User: Which surface of the Luteimonas GNAT family N-acetyltransferase does this 63-residue minibinder cover?

Target: MAMPLQTRSLRLRPLAESDETFYCRLYSDAAVLTRVGPPLTQEAAQGAFKRVLRQVAATPPRSHYWMLYAGVADAPLGLMALVPDRDDPTSAEVGVLLLPDAQGQGYATEAIAALADSVFAVPGLQRLWTRHASGHGAAVGLMRRLGFVAGPGASDAGAQSRWQLLRGDWSATRS

Starting binder: KQDFGEEGFFILQKLKLFIQESKENGDSYEESKAKAKKWLDDNGIDPDAFFEYYPDDLEKELN

In silico complex, binder last:
Amino acid sequence: MAMPLQTRSLRLRPLAESDETFYCRLYSDAAVLTRVGPPLTQEAAQGAFKRVLRQVAATPPRSHYWMLYAGVADAPLGLMALVPDRDDPTSAEVGVLLLPDAQGQGYATEAIAALADSVFAVPGLQRLWTRHASGHGAAVGLMRRLGFVAGPGASDAGAQSRWQLLRGDWSATRS
Amino acid sequence: KQDFGEEGFFILQKLKLFIQESKENGDSYEESKAKAKKWLDDNGIDPDAFFEYYPDDLEKELN
Repeated sequence: MAMPLQTRSLRLRPLAESDETFYCRLYSDAAVLTRVGPPLTQEAAQGAFKRVLRQVAATPPRSHYWMLYAGVADAPLGLMALVPDRDDPTSAEVGVLLLPDAQGQGYATEAIAALADSVFAVPGLQRLWTRHASGHGAAVGLMRRLGFVAGPGASDAGAQSRWQLLRGDWSATRS
Repeated sequence: KQDFGEEGFFILQKLKLFIQESKENGDSYEESKAKAKKWLDDNGIDPDAFFEYYPDDLEKELN
């Protein structure tokens, strides 16, 4: 089970079965899914949720998901996931999806920093990584603020930029 | 070209798990690939564009 995390602005609670309604709404709401086609069907979203629950409930967990909340608010702002690489258990990909009105406020930066603090405080992961479309902007700024560096093949494929954060580098920054 | 933003990462994880289930049910490489493309199409996501955007992830999952 993933550990709860807390930051200055956020509470991050591990995904639970009770989150199905929000999870399904997040992926079926056209206002949320602005960069993909039409929203997922209710059936597809429900099926995906059940599959994710099996991953997070496994012993040991096969992936980790958090619901994100601002301060004391009862309504979630979005979701963060940490998915271990299939071929390298010391490496994991991180992703954050925020509702539109939660974007642009530094919440993704806070969430990823809290995750890095948590996972690099114990033995296990050596590397967090992420990717985004090769265009610049907020994603590049976020990565640089957090101390991510260009990952392998970051600009070679052209479609996506890859960024990585290494345990040793993160620990040195926090000392 | 089409990018899939932060949503794409979460769609990819859903599709990977869908493919894993297809394979656990005994589907062949070609059957699982066809089902994955249908899943994307049924959900309004261009299958060719998505496979082109995440080619290594999806091929690894199908094999």

Advisor: Its first helix lies across the target's strands around A81 and G95, flanked by target helices carrying Y27, V36 and R51. Its C-terminal part reaches target R86, R131 and Q160. All structures and effects here are computed predictions, and none is confirmed by experiment.

User: The first round mutates the binder with F4L. What happens?

Advisor: F4, in the opening loop, rests on target V36. Leucine underperforms badly in silico against the parent, the best design so far. No reliable pose emerges, which suggests this position needs a ring's broad surface.

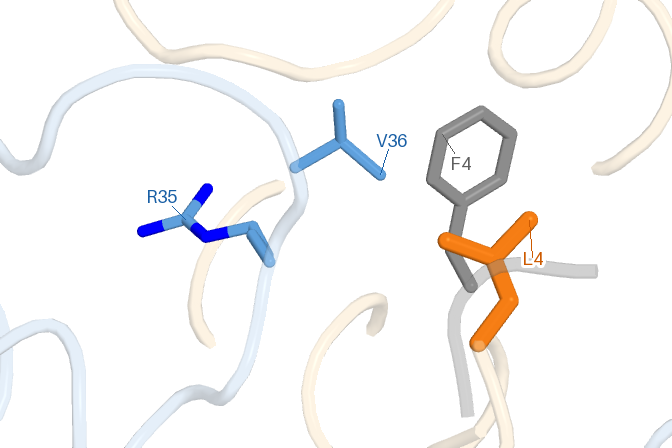
F4L near target R35 and V36, with the old side chain gray, the new one orange and target residues blue. The close-ups each come from a single predicted structure, whose polar contacts are dashed; the description keeps to bonds found in a majority of the models.

User: What about E7T?

Advisor: E7, in helix 1, touches target L33, V36 and L97 and hydrogen-bonds to the backbone of T34 and R35. The mutation is computed to be unfavorable. Threonine touches only target Y27, so losing those contacts may be the cost.

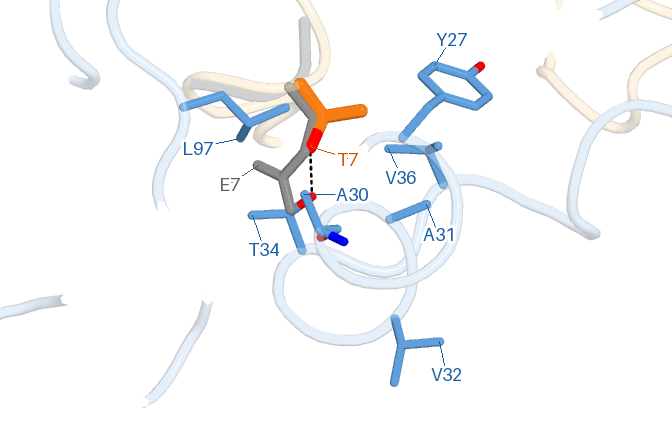
E7T with target Y27, T34, V36 and L97.

User: And N43K?

Advisor: N43, in helix 2, meets target L40 and hydrogen-bonds to the T41 backbone. The variant is less likely to bind, by the model. Lysine keeps L40 but loses the bond, which probably suits a short amide.

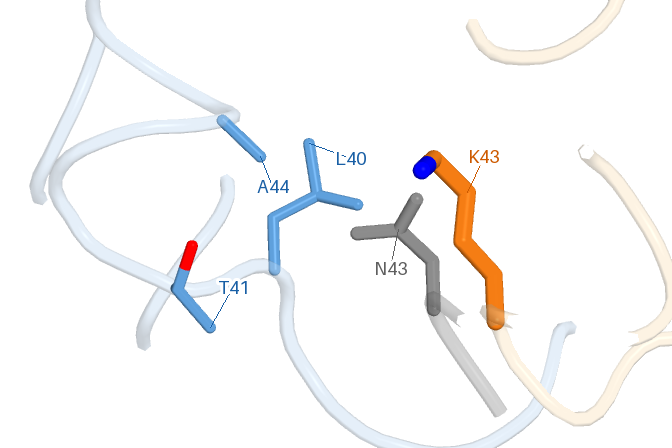
N43K with target L40, T41 and A44.

User: How does F9L fare?

Advisor: F9, in helix 1, covers target A81, E93, V94 and G95. Leucine is computed to be strongly unfavorable. The model cannot place the binder with confidence; a flat ring probably covers this stretch of sheet better.

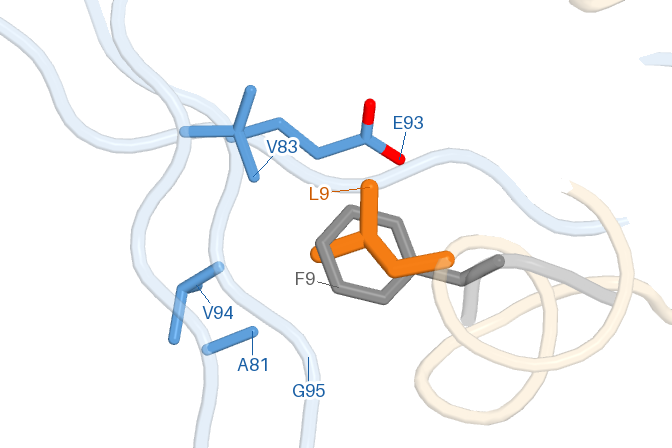
F9L with target A81, E93, V94 and G95.

User: Suppose F4Y, Q20R and I45Y come together?

Advisor: F4 touches target V36, while Q20 in helix 1 grazes target Q55 and loop residue I45 grazes target L40. The trio ties the parent in silico and is not kept. Y4 retains V36, and Y45 spreads over target V36, G37, P38 and L40, bonding to the P38 backbone. R20 sits near target R62, where repulsion might cancel a gain.

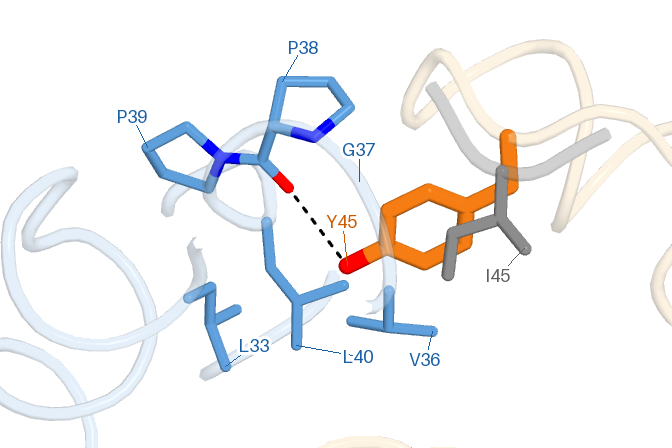
I45Y with target V36, G37, P38 and L40.

User: What does L17R do?

Advisor: L17, in helix 1, nestles against target R51, V52 and Q55. By the model, arginine makes binding less likely. Only Q55 stays in contact, plausibly because a positive charge fits poorly beside R51 and nonpolar V52.

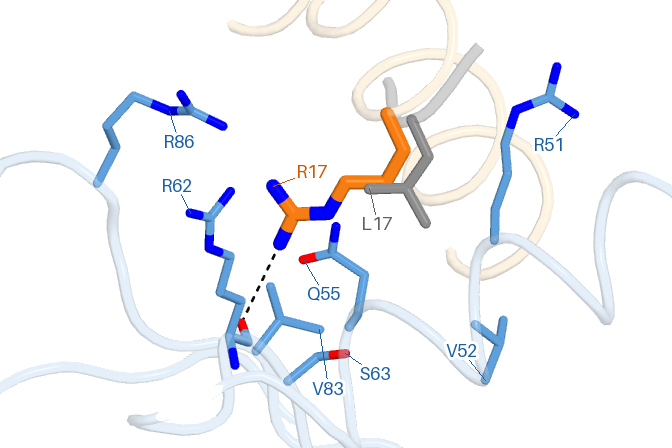
L17R with target R51, V52 and Q55.

User: And L12W?

Advisor: L12, in helix 1, only brushes target R131. Tryptophan underperforms in silico. It finds no lasting target contact, and the contacts do not explain the loss.

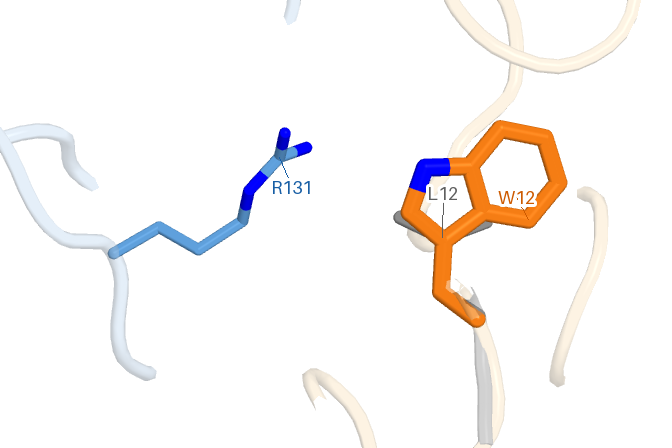
L12W with target R131.

User: What about Y53G?

Advisor: Y53, in helix 3, lies on target A159 and Q160, with a backbone hydrogen bond to Q160. This is computed to be unfavorable. Glycine scarcely reaches Q160, so lost packing and perhaps a looser helix are likely causes.

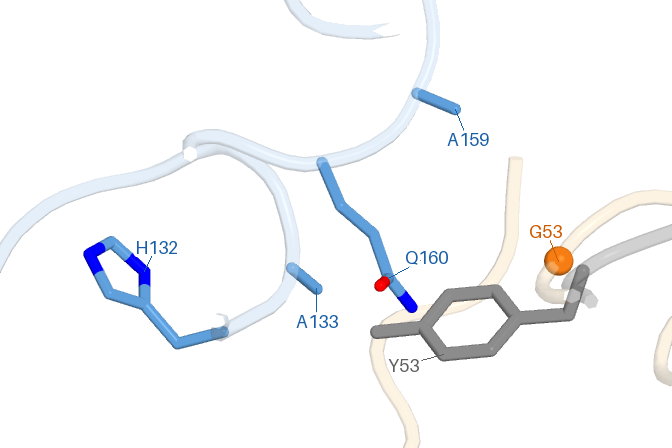
Y53G with target A159 and Q160.

User: How about E7S?

Advisor: E7 again starts against target L33, V36 and L97, bonded to the T34 and R35 backbone. Serine underperforms the parent in silico. It keeps L33 and V36 but bonds to the target's V32 backbone instead. Like threonine, it favors helices less than glutamate does, which may contribute.

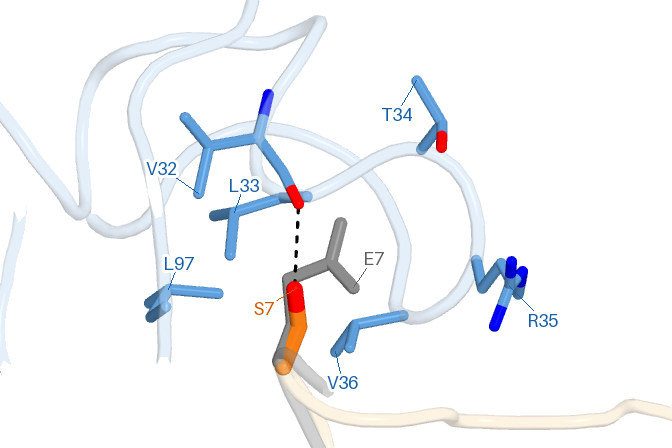
E7S with target V32, L33, V36 and L97.

User: And E21P?

Advisor: E21, in helix 1, forms salt bridges with target R51 and R54. The variant is far less likely to bind, by the model. It has no dependable pose. Proline removes the charge and tends to break helices, and either could be responsible.

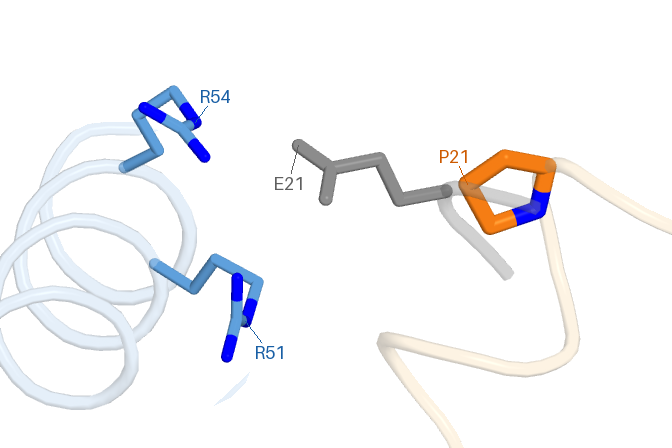
E21P with target R51 and R54.

User: What if F4Y, E7A and I45Y are combined?

Advisor: F4 touches target V36, E7 holds the target's L33 to V36 stretch and L97, and I45 grazes target L40. The combination outperforms in silico and becomes the parent. Y4 keeps V36, A7 touches L33, and Y45 again covers V36, G37, P38 and L40 with its bond to P38. Binder I11 also gains target L33 and V36. Closer nonpolar packing may help, but no mutation can be credited alone.

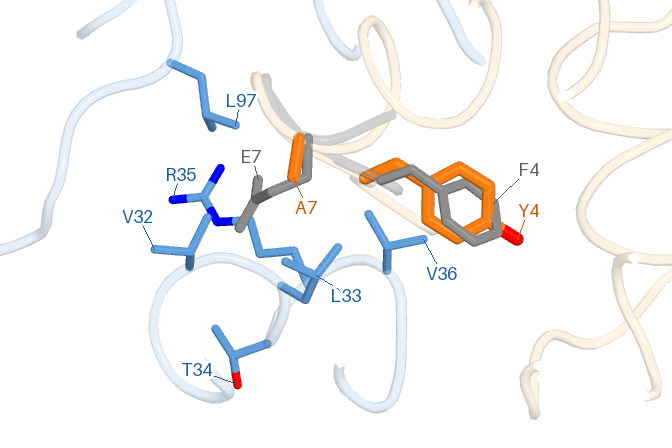
E7A and F4Y with target L33, R35, V36 and L97.

User: What follows from L12N, F50W and D57P?

Advisor: L12 brushes target R131, F50 in helix 3 brushes target V36, and D57 in helix 4 forms a salt bridge with R131, close to target E93. The set is computed to be highly unfavorable. No trustworthy pose remains. Proline replacing a salt bridge within a helix is one suspect, though not isolated.

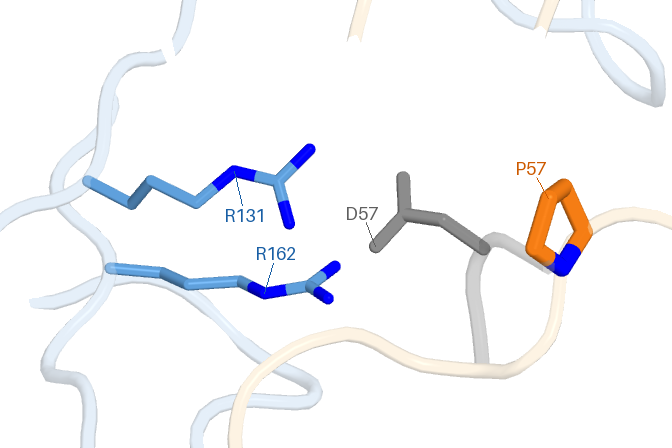
D57P with target R131 and R162, the variant laid onto the earlier design's pose.

User: And K1Y, E6S and F18R?

Advisor: Terminal K1 has no stable contact. In helix 1, E6 grazes target V96 and L97, and F18 grazes target R51. Together the mutations underperform sharply in silico. Y1 reaches target G104, S6 skims target R131, and R18 lies against R51. That meeting of like charges may hurt, but the blame cannot be divided.

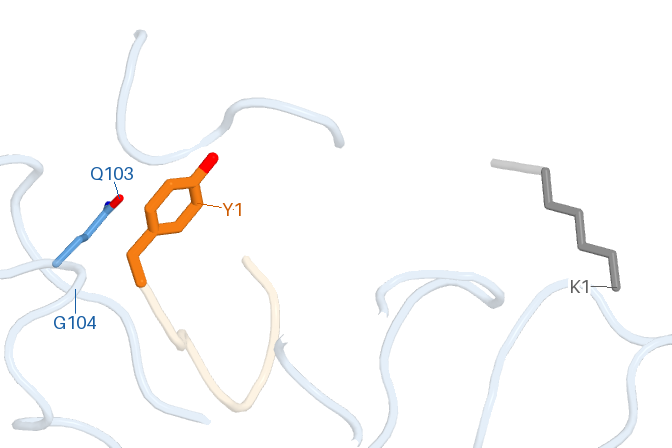
K1Y with target Q103 and G104, the old binder laid onto the new pose.

User: How does F10S do?

Advisor: F10, in helix 1, sits among target Y27, Y65, A81, G95, V96 and L97. By the model, binding becomes much less likely. Serine holds no lasting contact and the binder shifts, with its F9 moving onto target Y65, L79 and M80. The pocket apparently needs a large hydrophobic occupant.

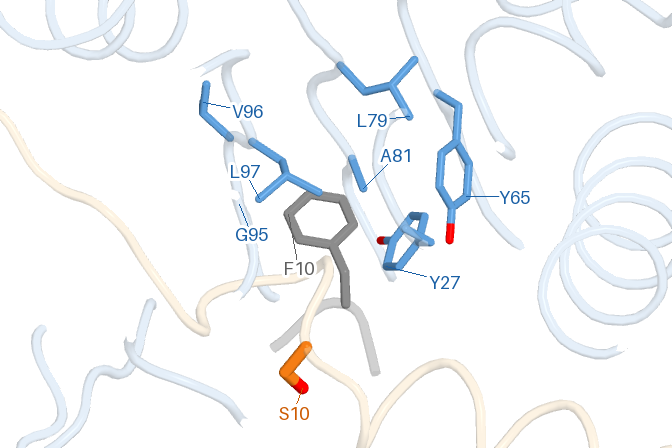
F10S with target Y27, Y65, A81 and L97.

User: What about N25D?

Advisor: N25, in helix 1, has no regular contact with the target. Aspartate is computed to be unfavorable. It makes none either, though binder A7 and I11 lose target L33. Why is unclear from the contacts.

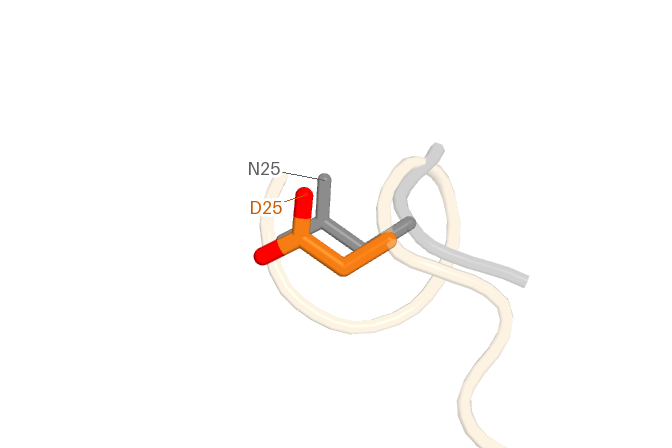
N25D, with no target residue close enough to be drawn.

User: And K14A?

Advisor: K14, in helix 1, hydrogen-bonds to target Y23 and Y27 and also touches L40 and A48. Alanine outperforms in silico, and this variant is the new parent. A14 merely skims A48, while binder A7 moves from target L33 to V36 and L97. Partly burying lysine's charge may have cost more than its bonds repaid.

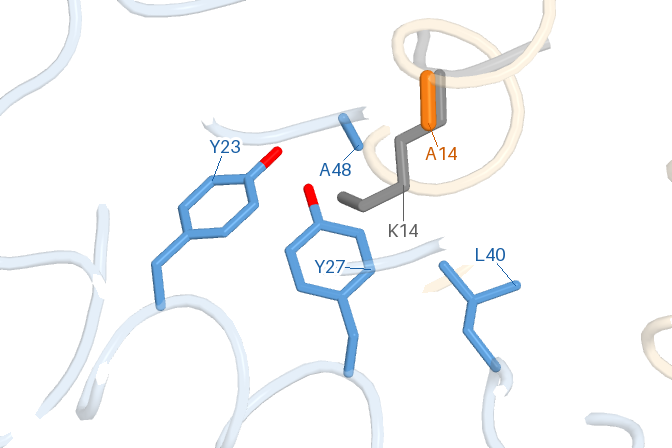
K14A with target Y23, Y27, L40 and A48.

User: What does E61W do?

Advisor: E61, in helix 4, now only grazes target R86. The mutation is computed to be neutral, so the parent stays. Tryptophan settles on nothing, suggesting that this edge position contributes little.

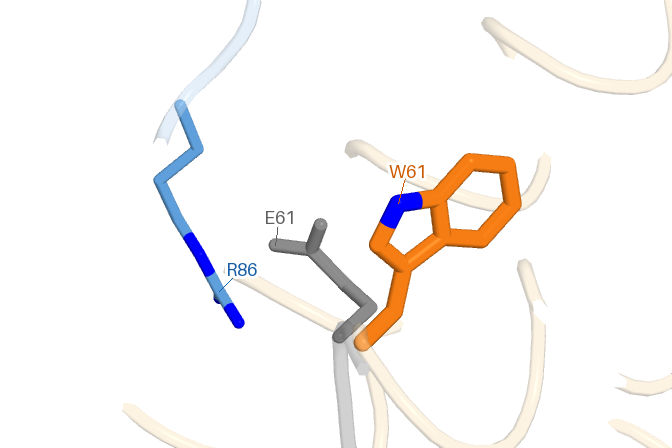
E61W with target R86.

User: How about F10M, G44F and K60R?

Advisor: F10 fills its pocket, and loop residue G44 skims target P38. K60, in helix 4, has a backbone bond to target R86 and a salt bridge with D87. This set falls far below the parent in silico. F44 still only skims P38, R60 keeps just the salt bridge, and M10 loses target Y65, M80, G95 and V96. An underfilled pocket would agree with F10S, but the other mutations may share the blame.

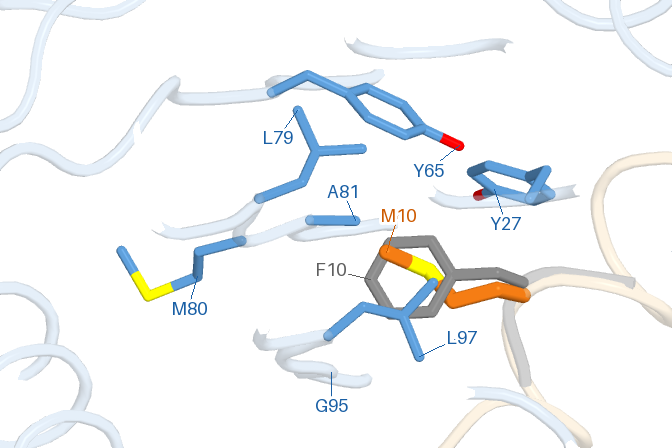
F10M with target Y27, Y65, A81 and L97.

User: And E6G?

Advisor: E6, in helix 1, lightly touches target V96, L97 and H136. The variant is more likely to bind, by the model, and is carried forward. G6 only skims target R131. Removing a charge from mostly nonpolar surroundings may help, though the contacts give no clear explanation.

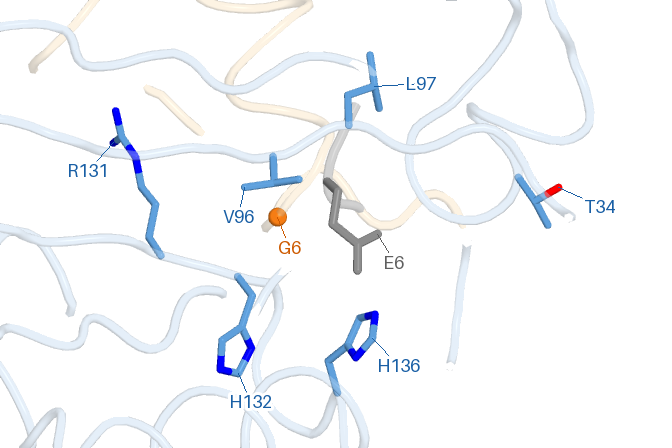
E6G with target V96, L97, R131 and H136.

User: Which design comes out best?

Advisor: The one carrying F4Y, E6G, E7A, K14A and I45Y, which far outperforms the start in silico and has a confidently predicted interface.

Final binder: KQDYGGAGFFILQALKLFIQESKENGDSYEESKAKAKKWLDDNGYDPDAFFEYYPDDLEKELN

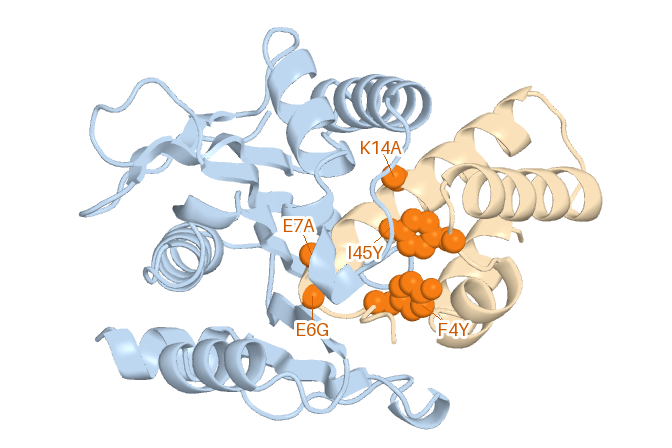
The final complex, with the target pale blue, the binder pale orange and side chains that differ from the start as orange spheres.

User: What does this target want from a binder?

Advisor: The predictions favor phenylalanines at binder positions 9 and 10, one over the target's sheet at A81 and G95, the other in the pocket by Y27, Y65 and L97. They also favor leucine at 17 against target V52, glutamate at 21 facing target R51 and R54, asparagine at 43 by target T41, and tyrosine at 53 on target A159 and Q160. Position 4 appears to need an aromatic ring.

Small residues do well nearby: glycine at 6 and alanine at 14. Alanine at 7 and tyrosine at 45 are supported only in combination.

The predictions disfavor shrinking the aromatic anchors, serine or threonine at 7, tryptophan at 12 and aspartate at 25. Positive charge beside target R51 and proline in place of a helical salt bridge also look best avoided.